The target was the DUF4219 domain-containing protein from the fungus Austropuccinia psidii MF-1, and the binder was a minibinder of 71 residues. All of the structures and effects noted here were computed, the effects judged at the modelled binding interface; nothing was measured.

Target sequence: MPEKPLLNNTSHIPILDGHNYTLWSIMMDVELSARGLREFCHSDTPLSSDPSKLIEWNQDNIEVVQLILSRLHQEIIISIVDRLTVKSAKALWAKITIKFAFQTVTNRGRTWVHW

Starting design: LVAEIFELNKAVEDALLAKVQGEPFDGEALVREVERLLRRAQSDPNASPKEIRALKRLIKMIKSIAGIPSN

The two are predicted to dock like this:
């Protein structure tokens, strides 16, 4: 029964602190995939005529946002979260990716994106 | 009922934003509002099981955000 505790416990995912993005992103992706929620980081609201499915999707999306935020350092939460990213796991994931993915390039101290 | 659940989902998003920004929100009042709607839906033979589950899920989400115990 290992899957039941893992669905409710994320302590194995490191807290993102600006130095561990690669590890954090891999472990978060694995956890979201295990919960069947990975698609929320890459997809907008689905087209559906079933209101109950839209409600569930919206609630799953909120849960993914909350899960991601639970593994972010407070200083990073302050810099990342706004009215858009709190409502959209896709927008939140994209903003984290843009901010931190390039820290793994040749110079870890640099935060530049392409000019 | 569906429209009300969508509006409550938006209220949960707003509560989450308030929490992470350190702004106050009345989580207990929001829980009471959802509980009132849940009681109404449970007495309604036309309310679907999915809508009732969504309302119960909302209560859990609000309590988690607001730090309210789930006794």
């Amino acid at each position: 029964m290992p899957e039941k505790p893992l669905l409710n416990n994320t302590s194995h995912i490191p807290i993102l602190d600006g130095h561990n993005y690669t590890l954090w992103s891999i472990m978060m992706d694995v956890e979201l995939s295990a919960r069947g929620l990975r698609e929320f980081c890459h997809s907008d609201t689905p087209l559906s005529s079933d209101p109950s499915k839209l409600i569930e999707w919206n609630q799953d999306n909120i849960e993914v946002v909350q899960l991601i935020l639970s593994r972010l350092h407070q200083e990073i939460i302050i810099s990342i979260v706004d009215r858009l990213t709190v409502k959209s796991a896709k927008a939140l994931w994209a903003k984290i990716t843009i901010k931190f993915a390039f820290q793994t390039v040749t110079n870890r101290g640099r935060t530049w994106v392409h000019w | 009922l569906v429209a009300e659940i969508f509006e409550l989902n938006k209220a949960v998003e707003d509560a989450l934003l308030a929490k992470v920004q350190g702004e106050p929100f009345d989580g207990e009042a929001l829980v009471r509002e959802v509980e009132r709607l849940l009681r109404r839906a449970q007495s309604d033979p036309n309310a679907s099981p999915k809508e009732i589950r969504a309302l119960k899920r909302l209560i859990k989400m609000i309590k988690s955000i607001a730090g309210i115990p789930s006794n």

The starting design was modelled as three helices, with the first and third against the target. Near the start of helix 1, Val2, Ile5 and Phe6 packed around the target's Pro51, Leu54 and Ile55. Further along, Asn9 hydrogen-bonded to the target's Asn58 and Gln59, Val12 packed on Ile62, and Glu13 sat over Ile62 and Lys87 with a hydrogen bond to Asn58. Leu16 packed on Gln66, Leu69 and Val86, Leu17 on Asp82, Arg83 and Val86, and Val20 on Ile77 and Val81. From helix 3, Arg57 formed salt bridges with the target's Asp60 and Glu63, Met61 packed on Gln59 and Ile62, Ser64 hydrogen-bonded to Gln66, and the backbone of Ala54 hydrogen-bonded to Gln59. In the notes below, edited residues are the binder's and the residues they touch are the target's.

The first candidate carried the edits Glu13 to Thr, Leu16 to Ile and, on helix 3, Ile65 to Tyr. Glu13 and Leu16 held the contacts just described, while Ile65 only grazed Gln66. The trio was predicted to impair binding, and the starting design remained the running best. Thr13 still packed on Ile62 and Lys87 but lost the hydrogen bond to Asn58; Ile16 lost Leu69; Tyr65 now packed on Gln66. The likely reason is that the shorter Thr and the reshaped Ile filled their places less well than the originals.

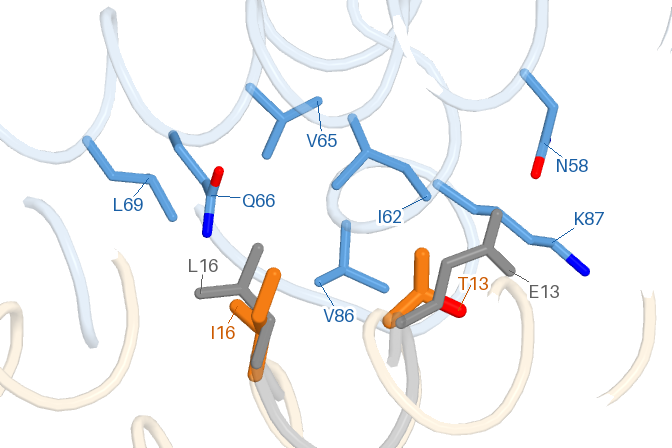
Leu16 to Ile and Glu13 to Thr, with old side chains in gray, new ones in orange and the target's residues, including Ile62, Leu69, Val86 and Lys87, in blue. Throughout, dashed lines are the polar contacts of just the one model drawn; the text follows the consensus of the predictions, so the two can differ.

Next came Ile5 to Ala, Glu13 to Lys and Leu17 to Gln, all on helix 1. Ile5 packed on Ile55, Glu13 on Ile62 and Lys87, and Leu17 on Asp82, Arg83 and Val86. This candidate underperformed badly in silico and was dropped. The whole binder shifted on the target, Gln17 kept only Val86, and Asn9 lost its hydrogen bonds. Lys13 still lay against Lys87, where two positive charges would be expected to repel each other, though the other edits may have cost as much.

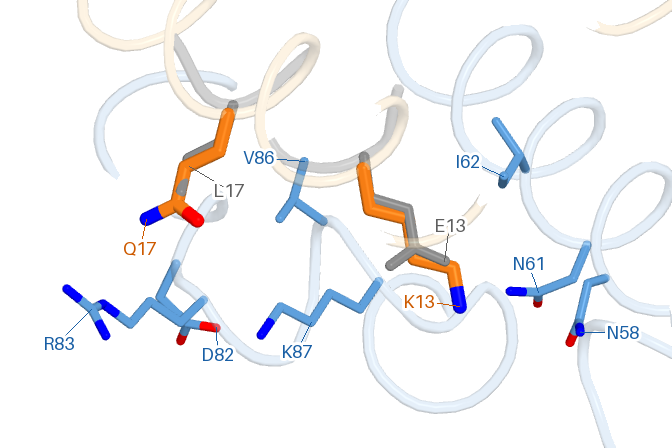
Glu13 to Lys and Leu17 to Gln beside the target's Ile62, Asp82, Arg83, Val86 and Lys87.

Two helix 3 edits followed: Lys50 to Tyr, at a position that only brushed Ser52, and Arg57 to Phe, at the position salt-bridged to Asp60 and Glu63. The pair was computed to be strongly unfavorable, so the running best did not change. Phe57 packed on Gln59 and Glu63, but both salt bridges were gone. An uncharged ring probably makes a poor replacement for a positive charge beside two acids.

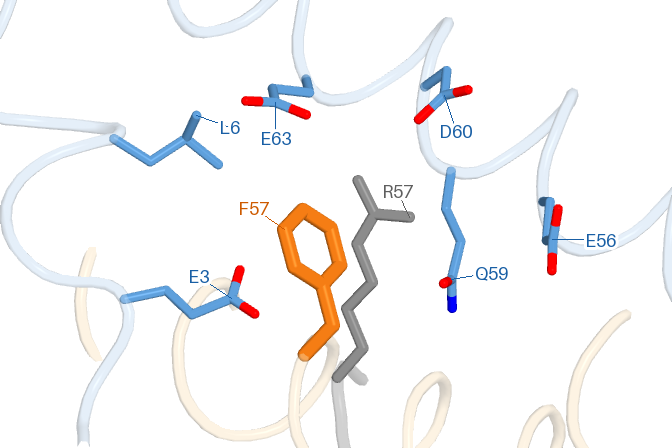
Arg57 to Phe beside the target's Gln59, Asp60 and Glu63.

The next candidate combined Ser48 to Ala, in a loop away from the target, with Ala54 to Asn and Arg57 to Lys on helix 3. Ala54 offered its backbone hydrogen bond to Gln59, and Arg57 its salt bridges and packing. The model rated this candidate less likely to bind, and it was not kept. Asn54 retained the backbone bond and added packing on Ile55 and Gln59; Lys57 retained both salt bridges but no longer packed on Asp60. That lost packing may have mattered, but the contacts explain the result only in part.

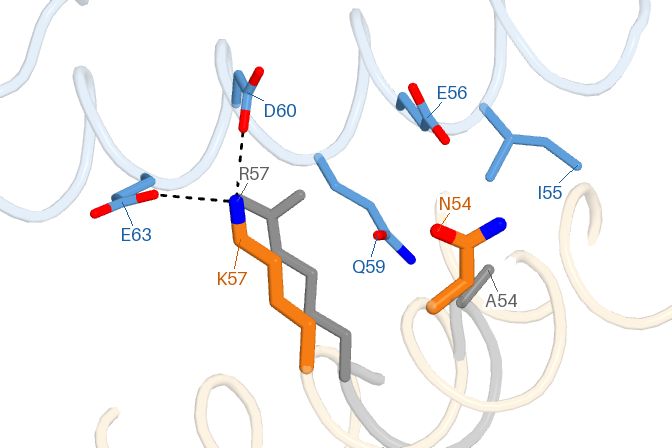
Arg57 to Lys and Ala54 to Asn beside the target's Ile55, Gln59, Asp60 and Glu63.

Then Leu17 to Met, Ala54 to Ser and Arg57 to Gln were tried together, at three positions already described. Binding was predicted to weaken greatly, and the running best held. Met17 kept every contact of Leu17 and added Val81, and Ser54 kept the backbone hydrogen bond. Gln57, however, had only a hydrogen bond to Glu63 in place of the salt bridges. The lost positive charge is the likeliest cost, although the three edits were never separated.

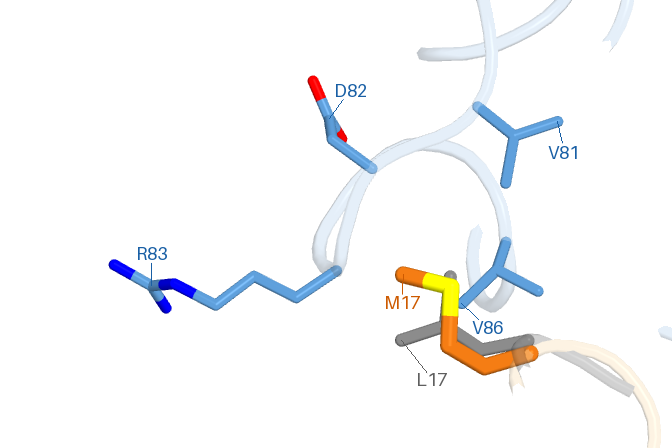
Leu17 to Met beside the target's Val81, Asp82, Arg83 and Val86.

Attention moved to the start of helix 1, with Val2 to Asp and Asn9 to Ile. Val2 packed on Pro51 and Ile55; Asn9 packed on and hydrogen-bonded to Asn58 and Gln59. This candidate was predicted to improve binding and became the running best. Asp2 touched the same two residues as Val2 had. Ile9 gave up the hydrogen bonds but packed on Ile55 as well as Asn58 and Gln59, and Glu13 lost its bond to Asn58. Greasy contact with Ile55 may have outweighed the lost polar contacts, but the pair leaves the credit undivided.

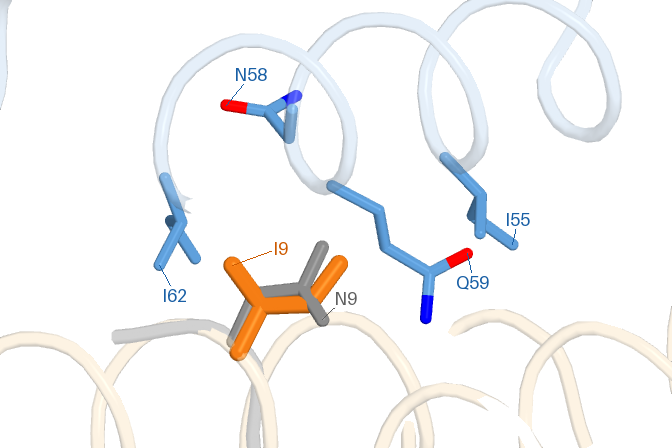
Asn9 to Ile beside the target's Ile55, Asn58, Gln59 and Ile62.

On this new base, the edits were Leu16 to Tyr and Ala54 to Ser. Leu16 now packed on Leu69 and Val86, and Ala54 still gave its backbone bond to Gln59. The candidate was computed to be far less favorable and was set aside. Tyr16 touched Gln66 in addition to the old partners, and Ser54 kept the backbone bond, but Val12 lost its contact with Ile62. A bulky ring at 16 may have disturbed the packing around it.

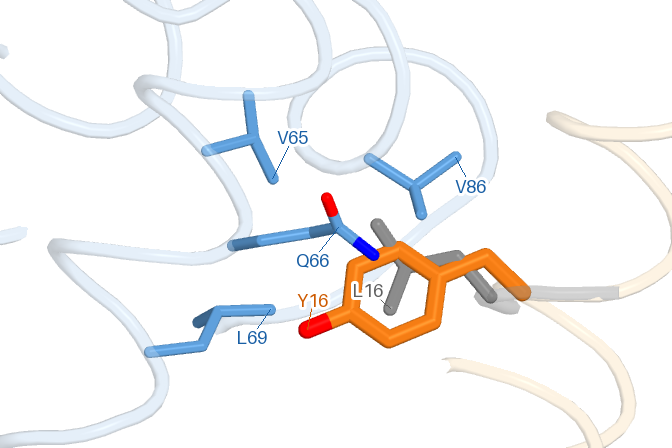
Leu16 to Tyr beside the target's Val65, Gln66, Leu69 and Val86.

Phe6 to Gln and Leu16 to Met came next. Phe6 packed on Pro51, Leu54 and Ile55, and Leu16 on Leu69 and Val86. By the model, this pair was much less likely to bind, and the running best stood. Met16 kept both partners, while Gln6 kept only Ile55; Val12 and Met61 each lost Ile62. A polar side chain in the greasy patch at position 6 is a plausible cause, though not an isolated one.

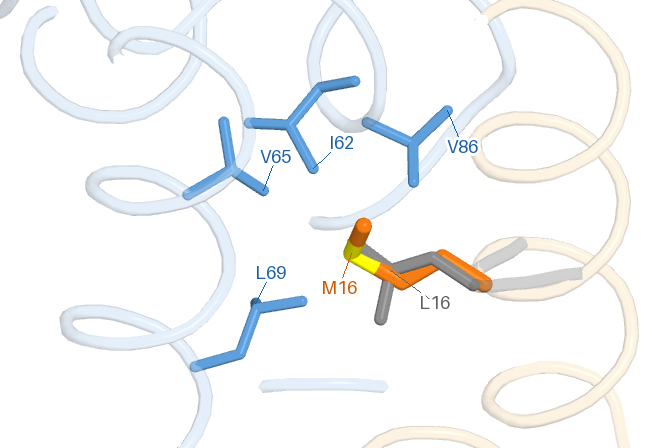
Leu16 to Met beside the target's Ile62, Val65, Leu69 and Val86.

The following candidate joined Leu17 to Glu with Lys50 to Ser and Ala54 to Leu. Leu17 packed on Asp82, Arg83 and Val86, Lys50 just brushed Ser52, and Ala54 made its backbone bond. In silico it underperformed by a wide margin and was discarded. The model gave no placement reliable enough for contacts to be read. Putting a charge where Leu17 had packed on Val86 probably hurt, but the larger Leu54 could have contributed too.

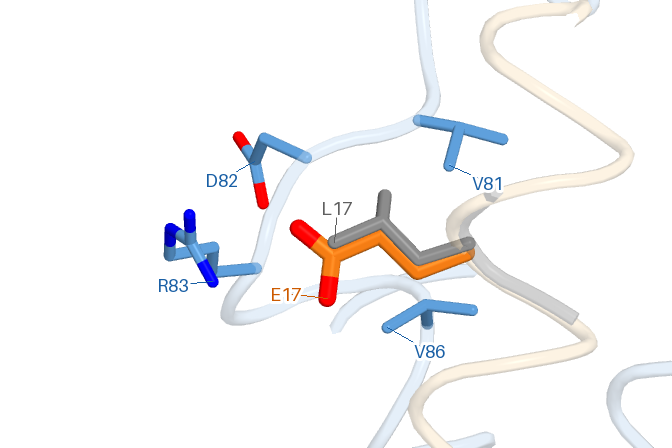
Leu17 to Glu, laid onto the earlier design's pose beside the target's Val81, Asp82, Arg83 and Val86.

Ala54 to Leu was then paired with Arg57 to Glu, again at the backbone bond to Gln59 and the salt bridges to Asp60 and Glu63. The prediction was a severe loss of binding, and nothing was carried forward. Once more the binder could not be placed with confidence. Glu57 would put a negative charge near two others, and repulsion is the simplest explanation, with Leu54 a possible second cause.

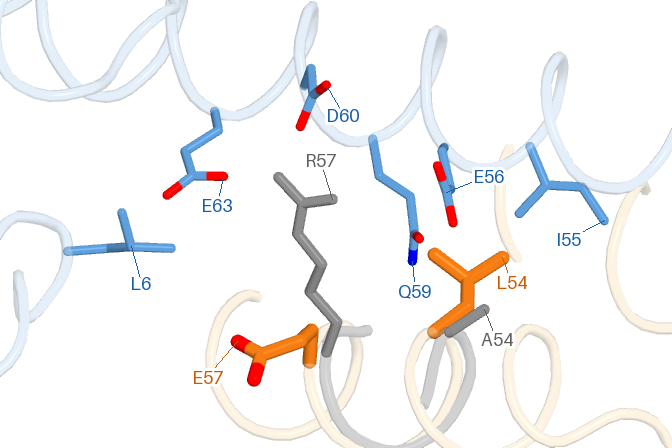
Arg57 to Glu and Ala54 to Leu, laid onto the earlier design's pose beside the target's Ile55, Gln59, Asp60 and Glu63.

A further candidate had Phe6 to Met, Lys50 to Arg and Met61 to Ile. Phe6 packed on Pro51, Leu54 and Ile55, Lys50 skimmed Ser52, and Met61 packed on Gln59 and Ile62. Predicted binding was about level with the running best, which was retained. Met6 kept only Ile55, Ile61 exchanged Ile62 for Glu63, and Arg50 gained packing and a hydrogen bond at Ser52. The gains and losses seem to have roughly cancelled.

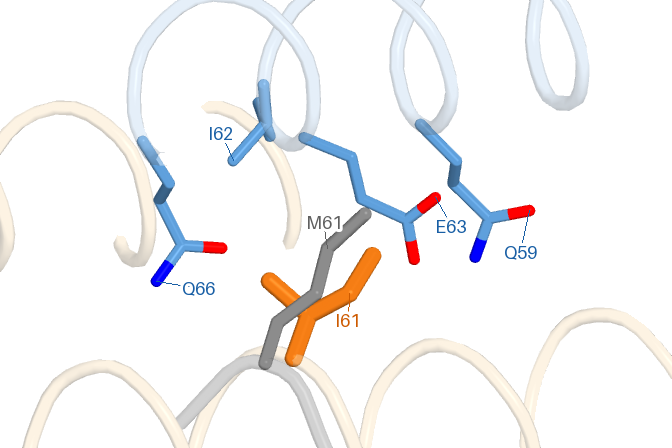
Met61 to Ile beside the target's Gln59, Ile62, Glu63 and Gln66.

Phe6 to Met returned, this time with Val20 to Ala and Glu28 to Arg. Val20 packed on Ile77 and Val81; Glu28, on helix 2, had no lasting contact with the target. Again the model saw no real change, and the running best stayed. Met6 packed on Ile55 alone and Ala20 on Val81 alone, while Leu16 gained Val65. Arg28 touched nothing steadily. The new contact at Leu16 may have offset the smaller side chains' losses.

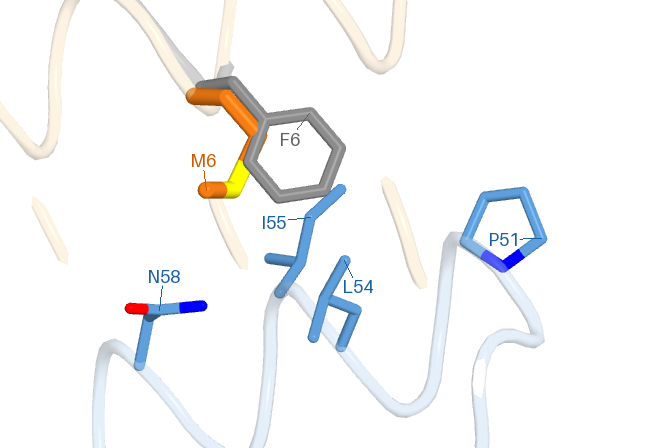
Phe6 to Met beside the target's Pro51, Leu54, Ile55 and Asn58.

Three helix 1 edits were then combined: Asp2 back to Val, Ile9 to Pro and Glu13 to Ala. Asp2 packed on Pro51 and Ile55, Ile9 on Ile55, Asn58 and Gln59, and Glu13 on Ile62 and Lys87. The candidate was predicted to impair binding drastically and was rejected, with no trustworthy placement on the target. Proline is known to disrupt helices, so Pro9 is the prime suspect, but the bundle does not clear the other two.

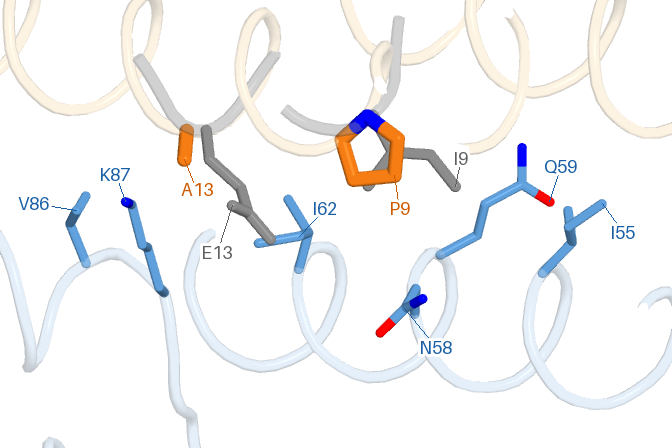
Glu13 to Ala and Ile9 to Pro beside the target's Ile55, Asn58, Gln59, Ile62 and Lys87.

Glu13 to Gln, Val20 to Ala and Lys60 to Arg made up the next candidate. Glu13 packed on Ile62 and Lys87, Val20 on Ile77 and Val81, and Lys60, on helix 3, had no steady contact. It outperformed the running best in silico and replaced it. Gln13 kept both partners; Ala20 lost Ile77, but its backbone now hydrogen-bonded to Gln74, and Leu16 gained Val65. The smaller Ala may have let the helix settle closer, though which edit mattered most is unknown.

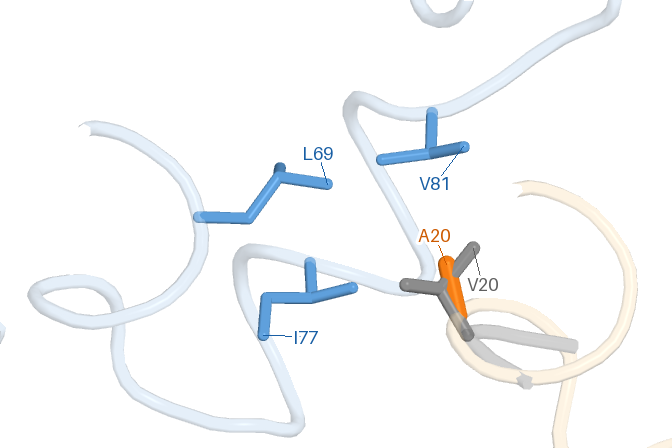
Val20 to Ala beside the target's Leu69, Ile77 and Val81.

From this base, Ile5 to Leu and Leu17 to His were tested. Ile5 packed on Ile55, and Leu17 on Asp82, Arg83 and Val86. The pair was computed to be highly unfavorable, leaving the running best in place, and the model could not settle on a dependable pose. His17 is more polar than Leu and probably suits packing on Val86 less well; the share owed to Leu5 is unclear.

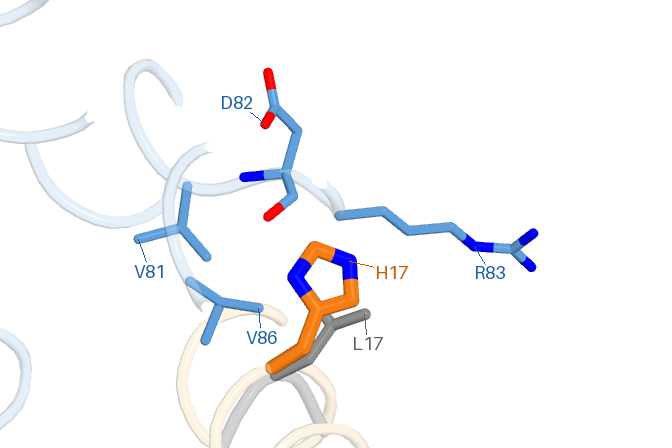
Leu17 to His, laid onto the earlier design's pose beside the target's Val81, Asp82, Arg83 and Val86.

Leu17 to Ala was next, together with Leu58 to Ile on helix 3, where Leu58 made only slight contact with Gln59. Binding was predicted to be much weaker, so neither edit was adopted. Ala17 held on to Val86 but lost Asp82 and Arg83, whereas Ile58 touched Gln59 as lightly as before. The short Ala side chain probably left a gap at position 17.

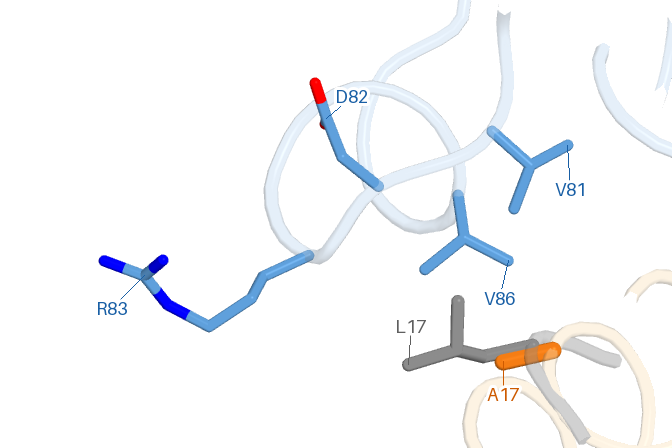
Leu17 to Ala beside the target's Val81, Asp82, Arg83 and Val86.

Another candidate brought Asp2 to Asn, Ala20 to Ile and Ala54 to Arg. Asp2 packed on Pro51 and Ile55, Ala20 packed on Val81 with its backbone bonded to Gln74, and Ala54 had its backbone bond to Gln59. The model judged it far less likely to bind, and the running best was kept. Asn2 kept its contacts, and Arg54 even gained a salt bridge with Glu56. But Ile20 regained Ile77 at the cost of the Gln74 bond, Leu16 lost Val65 and Gln66, and Ser64 lost Gln66. The added bulk may have upset the neighboring contacts.

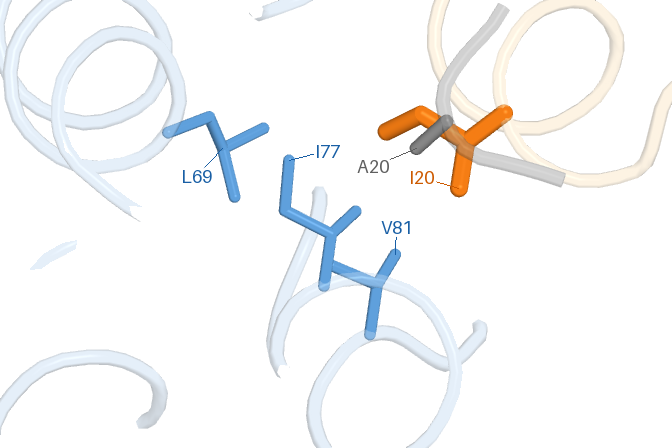
Ala20 to Ile beside the target's Leu69, Ile77 and Val81.

Asp2 to Ser and Gln13 to Met followed, the first at Pro51 and Ile55, the second at Ile62 and Lys87. This pair was predicted to weaken binding and was not kept. Ser2 made only faint contact with its old partners, Met13 held both of its own, and Ala20 lost the backbone bond to Gln74. The smaller Ser side chain probably reached the target less well.

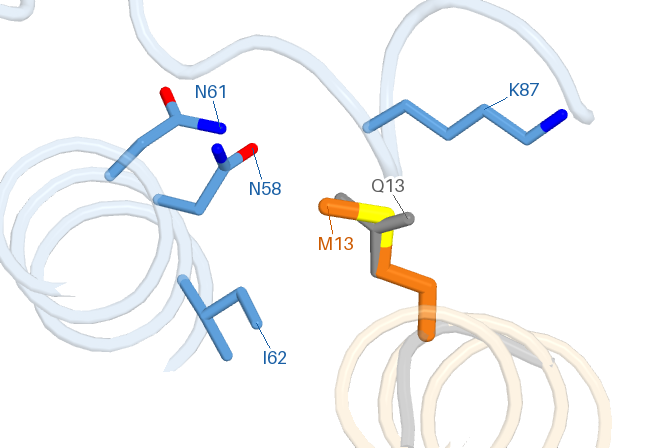
Gln13 to Met beside the target's Asn58, Asn61, Ile62 and Lys87.

Ile5 to Val was paired with Leu58 to Met. Ile5 packed on Ile55, and Leu58 lightly touched Gln59. Predicted binding was essentially unchanged, so the running best was not replaced. Val5 still packed on Ile55 and Met58 still grazed Gln59, although Asp2 lost Ile55. Val is only slightly smaller than Ile and just as greasy, which fits the small effect.

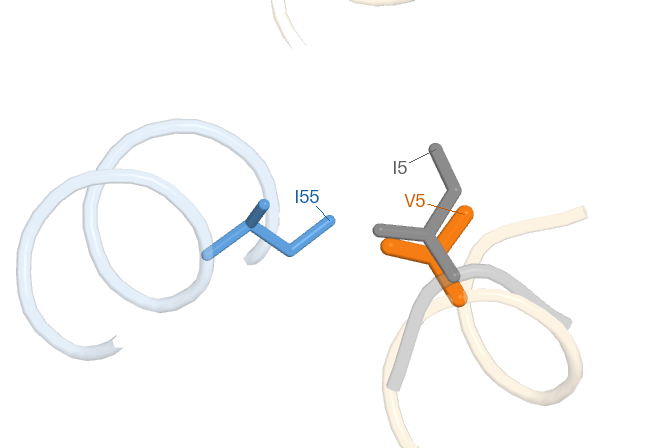
Ile5 to Val beside the target's Ile55.

The running best at this point was the overall best: the starting design with Val2 to Asp, Asn9 to Ile, Glu13 to Gln, Val20 to Ala and Lys60 to Arg. It was predicted to bind far better than the starting design, with a confidently modelled interface, though whether it binds in reality is unknown.

Final design: LDAEIFELIKAVQDALLAKAQGEPFDGEALVREVERLLRRAQSDPNASPKEIRALKRLIRMIKSIAGIPSN

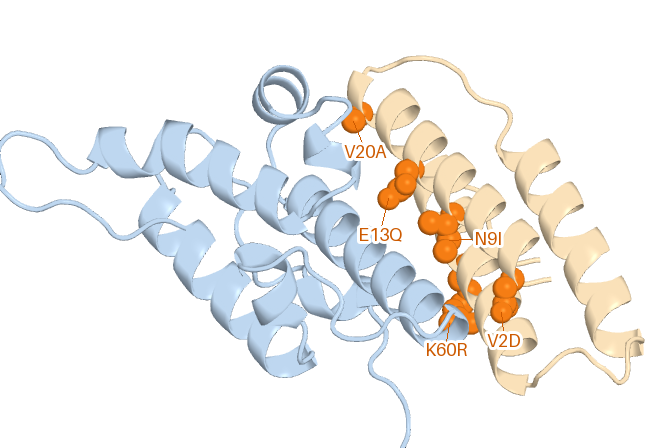
The whole final complex, with the target in pale blue, the binder in pale orange and the side chains that differ from the start as orange spheres.

Taken together, the predictions favored a greasy helix 1 and a positive charge on helix 3. Leu17, against the target's Asp82, Arg83 and Val86, was the most consistent position: Gln, Met, Glu, His and Ala all came with large predicted losses, though always beside other edits. Leu16 likewise had no successful replacement among Ile, Tyr and Met. Around Ile55, the predictions favored greasy side chains at 5, 6 and 9. Val at 5 and Met at 6 were tolerated, whereas Ala or Leu at 5, Gln at 6 and Pro at 9 appeared only in candidates that did much worse.

Arg57 was best left alone. Phe, Gln and Glu gave up its positive charge beside Asp60 and Glu63 in candidates with large losses, and even Lys came with a plain one. Ala54 was also best kept small, since Asn, Ser, Leu and Arg all sat in losing candidates, although its backbone bond survived wherever a pose could be read.

Other lessons are softer. Gln at 13, near Ile62 and Lys87, belonged to an improved candidate, while Thr, Lys, Ala and Met did not. Ala at 20 was neutral in one setting and part of a gain in another, and Ile there came with a large loss. Asp at 2 arrived with a gain, and Asn, Ser and Val in its place came with losses, but the contacts do not show why an acid should suit that spot. For a new binder to this site, the predictions favor keeping Leu16, Leu17 and Arg57, packing greasy side chains on Ile55, and avoiding proline within helix 1, positive charge beside Lys87 and negative charge beside Asp60 and Glu63.